# Substitutions in a minibinder against an archaeal PepSY domain

How can a small protein cover exposed hydrocarbon on a β-sheet while accommodating the charges and hydrogen-bonding groups around it? That was the problem posed by this site on a PepSY domain-containing protein from a Candidatus Woesearchaeota archaeon. All structures and outcomes here are model predictions, and experiments might show something different.

Target sequence: MDLKPALKKLESDSSFKEWHSQNNSTYFSYAFKIPQEMGSNDWQIGFYNKQKDRITTFAIVGDNIDIRPEEEIFKKEDMKVNEIQLDKVKMTFDDAISKANEFQEKNYPKDKSIKTIVILQNIPDFGNIWNITLVTEAFNTLNMKIDASNGKVIEHKLSSVFSFKQD

Starting 72-residue minibinder: MKKKKIKAYVIRVSIRGAGGWREKEEKYEFSVELTKKEKLDLLIDLLVFFQQSYPAVLDVTVKFHFVEEEEE

A model of the two together, with the target as the first chain:
């Protein structure tokens, strides 16, 4: 399921509507998906409460919506949690995956993905981005930050996962 | 008395946001070296956990440093 149908499903849910009526100052701040994982959630959609500095996550599981308890965000510095501007998200989830795979094949041909982690977020100075991390066959992580409006790869970084202690 | 060697992974998590990089280290002792599959599964679990916990963060990098130390 793509993100926009998933959001429509969430917005139509009676439990979500009731929750949102009592949490009307919250805003859509992230979407998270691991593609093609058996038994995993389809989407996880987060709503941020700026006054509390806390997030509520809704997990789409088949035809059901699960609400997770409100959680503190894990931060120790002044980070802004921005609302996703969905009208500026021109690339679909599938577009973002295709772009990430094309980029990996061209620039990092030995680092085929064995696991993909996808986040949609709005980060200061970056705007709305598809933040995609590949765990690769070569025991690396390949992170790509893709502009959600035009598909440009803004940043990319390959990192080795294992190292020995320096002597 | 004979000293015992301890095999451990020092797990370093590096998080980048607008304010820069932050790093946390944890040491985990193992009686047996992890298999390739176990290392990969642990990496994936940590990435998922931190990526879900930090939706406003630009990067989460997880690195494993394998060490051998003598136990006193």
């Amino acid at each position: 399921m793509d993100l926009k149908p998933a959001l429509k499903k969430l917005e139509s849910d009676s439990s979500f509507k009731e929750w949102h009526s009592q949490n009307n100052s919250t805003y859509f701040s992230y979407a998270f998906k691991i593609p093609q994982e058996m038994g995993s959630n389809d989407w996880q959609i987060g709503f941020y409460n700026k006054q509390k500095d806390r997030i509520t996550t809704f997990a789409i599981v088949g035809d059901n919506i699960d609400i997770r308890p409100e959680e503190e965000i894990f931060k120790k510095e002044d980070m802004k949690v921005n609302e996703i501007q969905l009208d500026k998200v021109k690339m679909t989830f599938d577009d973002a995956i295709s772009k990430a795979n094309e980029f990996q094949e061209k620039n990092y041909p030995k680092d085929k993905s064995i696991k993909t982690i996808v986040i949609l977020q709005n980060i200061p100075d970056f705007g709305n981005i598809w933040n995609i991390t590949l765990v690769t066959e070569a025991f690396n992580t390949l992170n790509m930050k893709i502009d959600a409006s035009n598909g440009k790869v803004i940043e990319h970084k390959l990192s080795s996962v294992f190292s020995f202690k320096q002597d | 008395m004979k000293k015992k060697k301890i095999k451990a992974y020092v797990i370093r998590v590096s998080i980048r946001g607008a304010g820069g990089w932050r790093e946390k280290e944890e040491k985990y002792e193992f009686s047996v070296e992890l298999t390739k599959k176990e290392k990969l599964d642990l990496l994936i679990d940590l990435l998922v956990f931190f990526q879900q916990s930090y939706p406003a963060v630009l990067d989460v990098t997880v690195k494993f440093h394998f060490v051998e130390e003598e136990e006193e």

The binder met the target mainly through its helix, the following loop and its third strand. Every substitution was in the binder, and each mutant was built on and compared with the current lead, initially the starting design.

## 1. V48E

Val48, in the binder's helix, rested on target Phe32 and Ile117. With glutamate there, predicted affinity fell. No reliable pose emerged, but burying a carboxylate against hydrocarbon would probably cost hydration and return little.

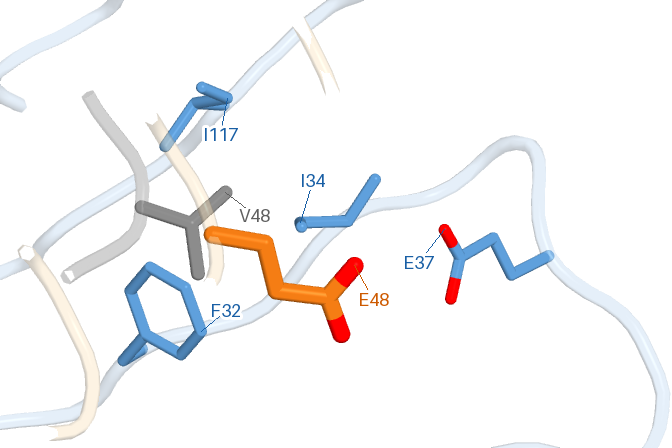
V48E near target Phe32, Ile34, Glu37 and Ile117, with the old side chain gray, the new one orange and target residues blue. Each close-up shows one of several predicted models, with close polar atoms joined by dashes; the description keeps to bonds found in a majority of the models.

## 2. G19H, G20H, E69Y

Loop residue Gly19, second-strand Gly20 and third-strand Glu69 had no persistent target contacts. The mutant ranked about the same and was set aside. His20 reached target Lys76 and Asp78, His19 grazed Asp125, and Tyr69 found no partner. Losses elsewhere, including binder Arg22's contact with target Lys76, may have offset these additions.

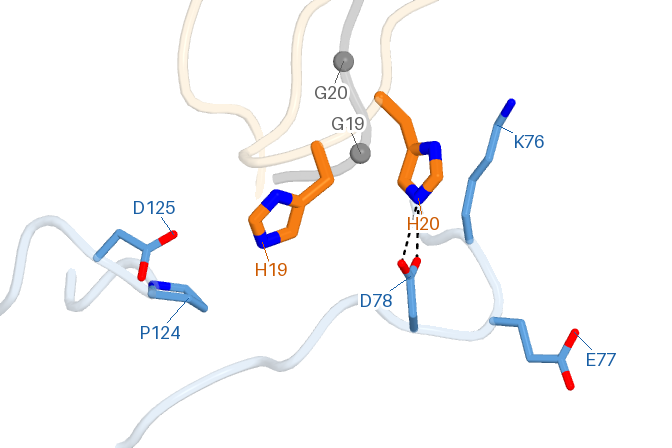
G19H and G20H near target Lys76, Asp78 and Asp125.

## 3. R22L, S53K, Y54H, F64L

Second-strand Arg22 touched target Lys76, loop residues Ser53 and Tyr54 hydrogen-bonded to the backbone of target Phe74, and third-strand Phe64 lay against target Val161 and Phe162. Predicted affinity held level, so the lead stayed.

Lys53 formed a salt bridge with target Glu71, His54 kept the bond to Phe74, and Leu64 preserved the backbone pairing with target Val161 and Ser163. Leu22 lost contact. Gains and losses may have cancelled.

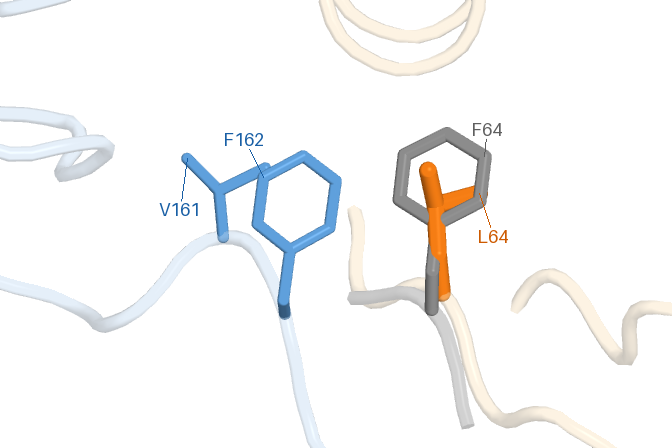
F64L beside target Val161 and Phe162.

## 4. G19P, R22A, F50L, V57I

Gly19 had no regular partner, while Arg22, helix residue Phe50 and loop residue Val57 touched target Lys76, Phe74 and Met79, respectively. This combination came out behind in the prediction. The model could not place it with confidence, leaving the cause unclear, although proline could have strained a turn.

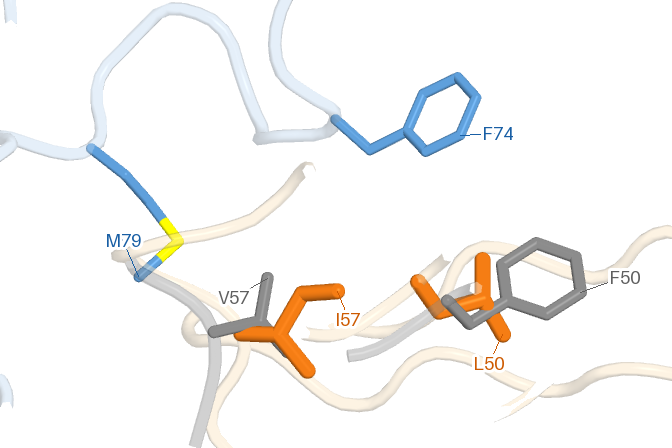
V57I and F50L near target Phe74 and Met79.

## 5. K39R, L58G, V62A

Helix residue Lys39 lay on target Phe162. In the third strand, Leu58 nestled against target Ile123, Phe126 and Lys145, and Val62 brushed target Val161. The result was a predicted loss, with no dependable pose. L58G was the natural suspect, since glycine removes a packing side chain and loosens a strand, but it was not tested alone.

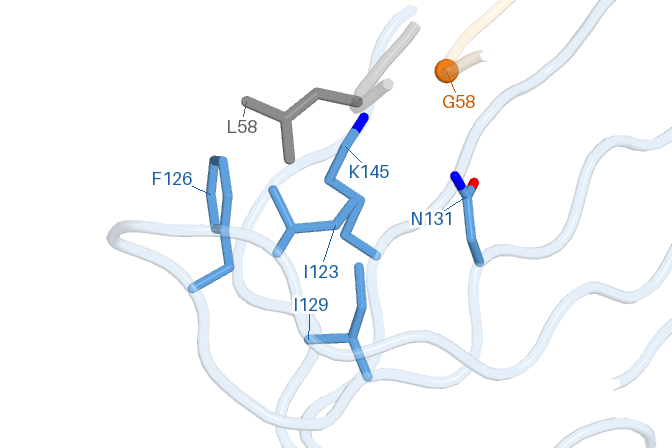
L58G among target Ile123, Phe126, Ile129, Asn131 and Lys145.

## 6. W21T

Trp21, in the second strand, made no lasting contact with the target. Threonine left predicted affinity essentially unchanged and was not kept. It also found no partner, and despite some reshuffling nearby, the large ring appeared dispensable for this interface.

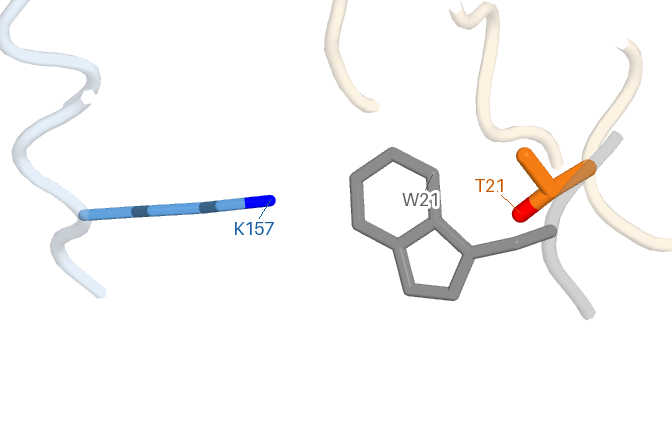
W21T shown with target Lys157.

## 7. Q51L

Gln51, at the end of the helix, rested on target Ile119. The leucine mutant was predicted to bind more tightly and became the current lead.

Leu51 covered both Ile117 and Ile119 of the target, and its backbone hydrogen-bonded to target Tyr30. Replacing a polar amide with hydrocarbon probably suited these isoleucines. The gain came even though binder Asp59 lost its salt bridge to target Lys145, along with its unfavorable proximity to Glu155.

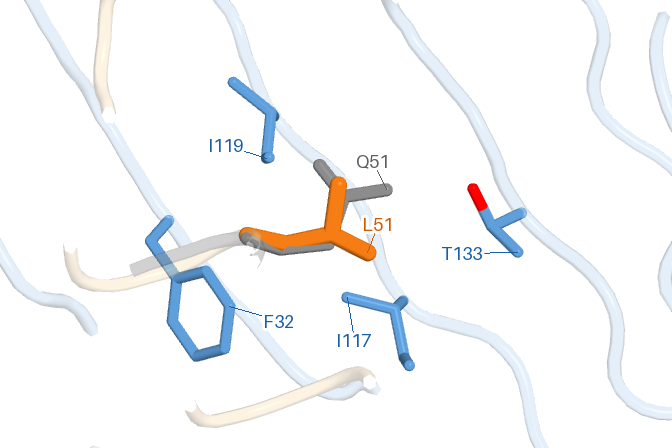
Q51L near target Phe32, Ile117, Ile119 and Thr133.

## 8. K24Y, Q52R, D59E

Second-strand Lys24 had no stable contact. Loop residue Gln52 lay against target Phe32 and hydrogen-bonded to target Gln44 and Tyr30, while third-strand Asp59 touched target Asn143. Predicted affinity rose, and all three substitutions were carried forward.

Tyr24 skimmed target Phe74, and Arg52 kept the packing and the backbone bond to Tyr30 but lost the bond to Gln44. The longer Glu59 reached a salt bridge with target Lys157, despite the like charge of nearby Glu155. That bridge may have helped, but no substitution was isolated.

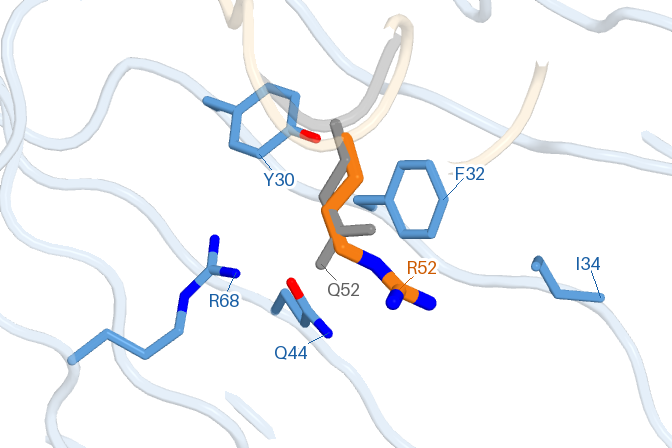
Q52R near target Tyr30, Phe32, Gln44 and Arg68.

## 9. Y24E, V48L, F64K

Tyr24 lightly touched target Phe74, Val48 sat on target Ile34 and Ile117, and Phe64 covered target Val161 and Phe162. The mutant ranked far worse, and its placement was uncertain. Lysine may have put charge on a nonpolar patch, or leucine may have crowded the space that valine filled.

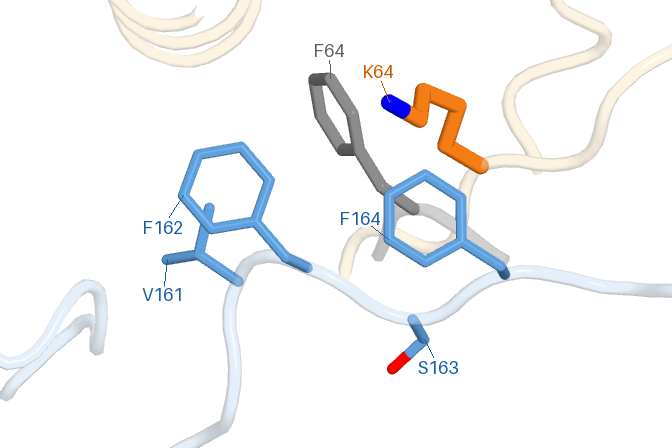
F64K beside target Val161, Phe162, Ser163 and Phe164.

## 10. G17Q

Gly17, in the first strand, only just reached target Met79. Glutamine made no appreciable difference to the ranking, and the lead was retained. Gln17 hydrogen-bonded to the backbone of target Phe74 and lay against Phe74, Lys75 and Met79. Binder Phe66 meanwhile lost its backbone bond to target Ser163, perhaps cancelling the benefit.

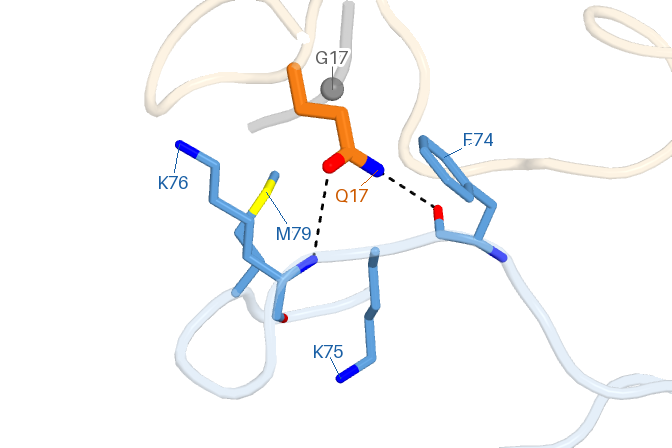
G17Q near target Phe74, Lys75, Lys76 and Met79.

## 11. Y54H

In the current lead, Tyr54 leaned on target Phe74. Histidine, this time introduced alone, gave a predicted gain and was adopted.

His54 touched the same residue, so its own contacts did not explain the result. Elsewhere, binder Phe50 gained contact with target Phe74, and the Ser53 backbone bonded to target Tyr30. The smaller ring may have let the loop settle better.

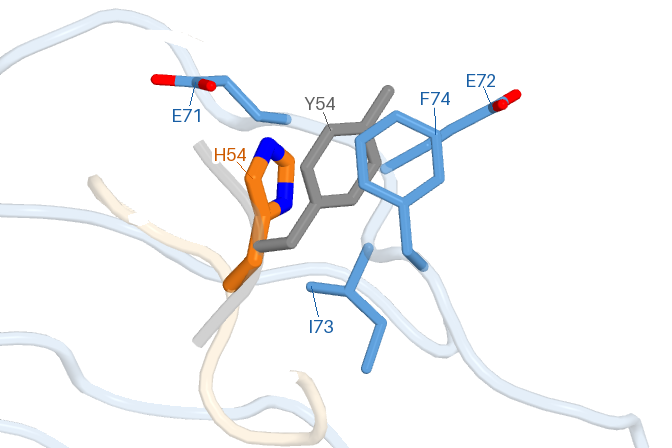
Y54H beside target Glu71, Glu72, Ile73 and Phe74.

## 12. V48E, S53K, V57A, F64L

Val48 now sat loosely by target Phe32, Ile34 and Ile117, and Ser53 hydrogen-bonded to target Tyr30, Thr57 and Arg68. Val57 touched target Phe74, and Phe64 still covered target Val161 and Phe162. Predicted affinity fell sharply.

Glu48 landed against target Phe32 and Ile34, near the like charge of Glu37, echoing the unfavorable first mutant. Lys53 exchanged serine's bonds for others, including a salt bridge with target Glu71. Ala57 lost the Phe74 contact, while Leu64 kept its partners. Glu48 and Ala57 seemed the likeliest liabilities.

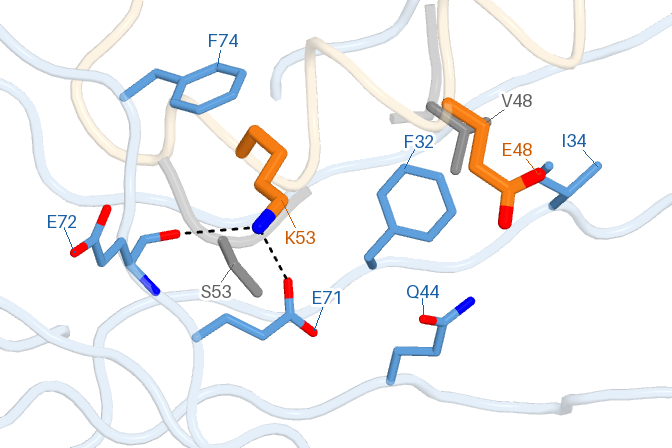
S53K and V48E near target Phe32, Ile34, Glu71 and Phe74, with the old binder laid onto the new pose.

## 13. R16Q, L40I, P55K, E59L

First-strand Arg16 formed a salt bridge with target Glu155, as Glu59 did with target Lys145 and Lys157. Helix residue Leu40 touched target Ile114 and Phe139, and loop residue Pro55 was tucked among target Ser29, Tyr30, Ile55, Ile73 and Val81.

The mutant was predicted to bind much more weakly, and no trustworthy complex was obtained. Removing the charge pairs could have hurt, as could replacing a rigid, enclosed proline with a long, charged lysine.

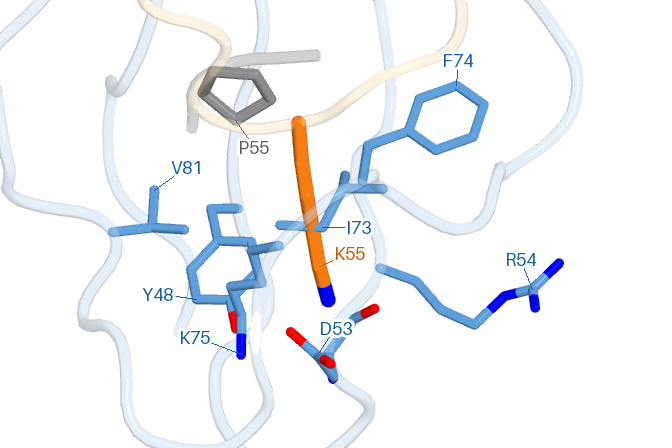
P55K near target Tyr48, Ile73, Phe74 and Val81, with the mutant laid onto the earlier design's pose.

## 14. G17Q, E33P, L43V, F64L

Gly17 and loop residue Glu33 had no consistent contacts. Helix residue Leu43 touched target Val135, Thr141 and Val161, and Phe64 lay on Val161 and Phe162. This mutant came out ahead in the prediction and took over as the current lead.

Gln17 again engaged the target's Phe74 loop, and Pro33 stayed clear of the target. Val43 touched only Val161, while Leu64 kept its backbone pairing but shed its side-chain packing. Smaller side chains may have improved the seating, or proline may have stiffened its loop, but the credit could not be divided.

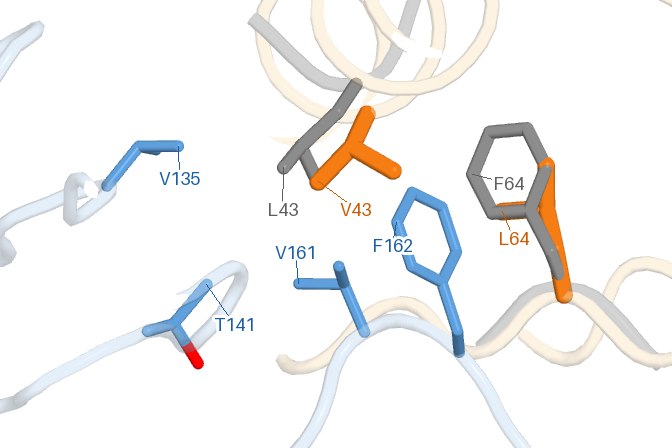
F64L and L43V near target Val135, Thr141, Val161 and Phe162.

## 15. F66V

Phe66, in the third strand, rested on target Phe164. With valine, the design ranked much as before, so phenylalanine stayed. Val66 merely brushed target Gln166, suggesting that the aromatic contact had contributed little.

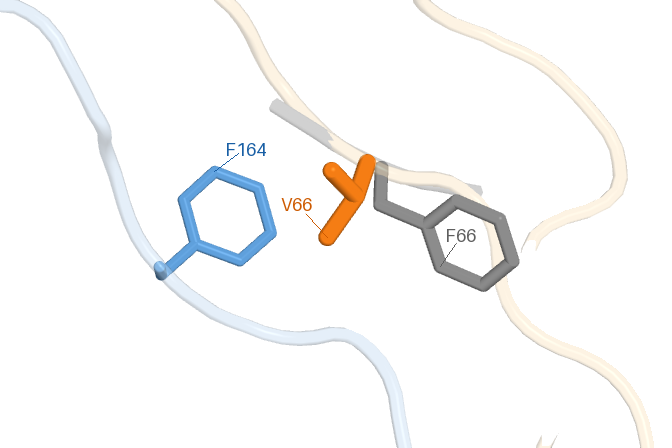
F66V beside target Phe164.

## 16. V57S

Val57 hydrogen-bonded through its backbone to target Gln121. Serine brought a large predicted loss.

That bond survived, but binder Leu51 and Ser53 lost their bonds to target Tyr30, and Ser53 also let go of target Thr57. Valine's size and branched shape may have supported the loop in a way that its direct contacts did not reveal.

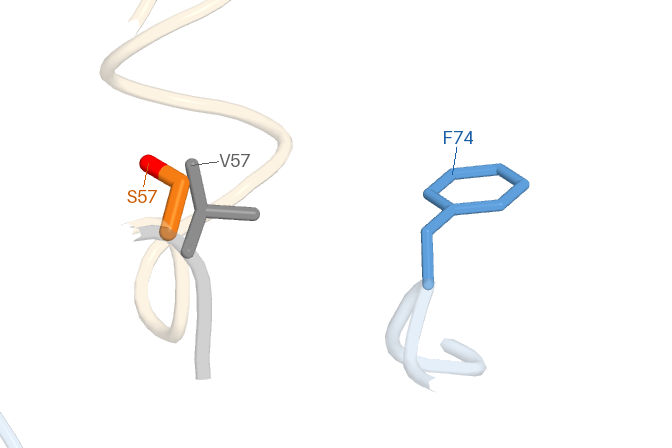
V57S near target Phe74.

## 17. L40Q, V57D, E69N

Leu40 touched target Phe139, Val57 bonded to target Gln121, and Glu69 grazed target Asp167. The mutant finished far behind in the prediction.

Gln40 lay against target Ile114 and Phe139, and Asn69 had no partner. Asp57 lost the Gln121 bond and sat against nonpolar target Ile123. The same Tyr30 and Thr57 bonds disappeared as with serine, which pointed toward position 57, although the polar Gln40 could also have contributed.

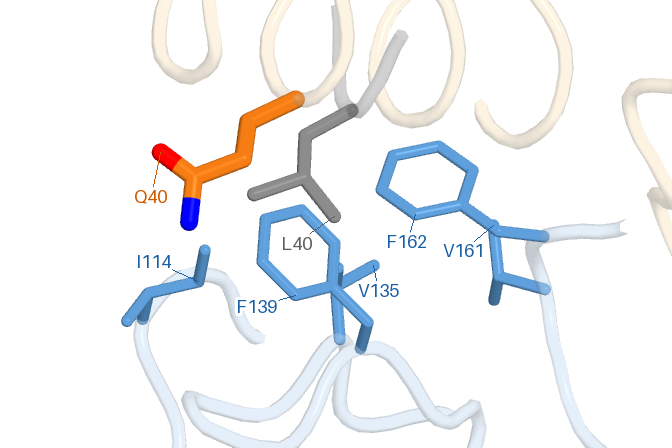
L40Q among target Ile114, Val135, Phe139, Val161 and Phe162.

## What the predictions favor at this site

The best design was mutant 14, which ranked far better than the start and had a confidently modelled interface. It carried G17Q, K24Y, E33P, L43V, Q51L, Q52R, Y54H, D59E and F64L.

Final sequence: MKKKKIKAYVIRVSIRQAGGWREYEEKYEFSVPLTKKEKLDLVIDLLVFFLRSHPAVLEVTVKLHFVEEEEE

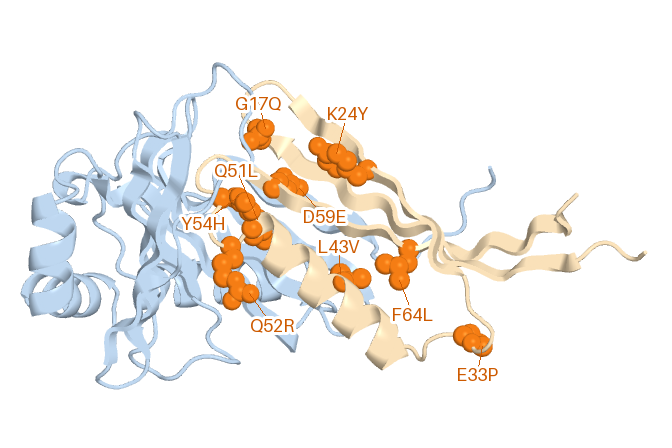
The final complex, with the target pale blue, the binder pale orange and side chains that differ from the start as orange spheres.

The predictions favored a nonpolar helix face over target Ile117 and Ile119, supplied by binder Leu47, Val48 and Leu51. In the following loop, they favored histidine at 54 beside target Phe74 and valine at 57, with bonds to target Tyr30 and Gln121 intact. Positions 48, 51, 54 and 57 had the clearest support, from single substitutions.

On less direct evidence, the modelled interface also favored binder Pro55 in its pocket, Leu58 against target Ile123 and Phe126, and Arg16 and Glu59 opposite target Glu155 and Lys145. Position 64 paired its backbone with target Val161 and Ser163 as either phenylalanine or leucine, while positions 21 and 66 tolerated smaller side chains.

The main things to avoid, by these predictions, were a carboxylate at 48, a small polar residue at 57, and probably any charge pressed against the target's nonpolar patches. Extra contacts at the rim did not by themselves raise predicted affinity.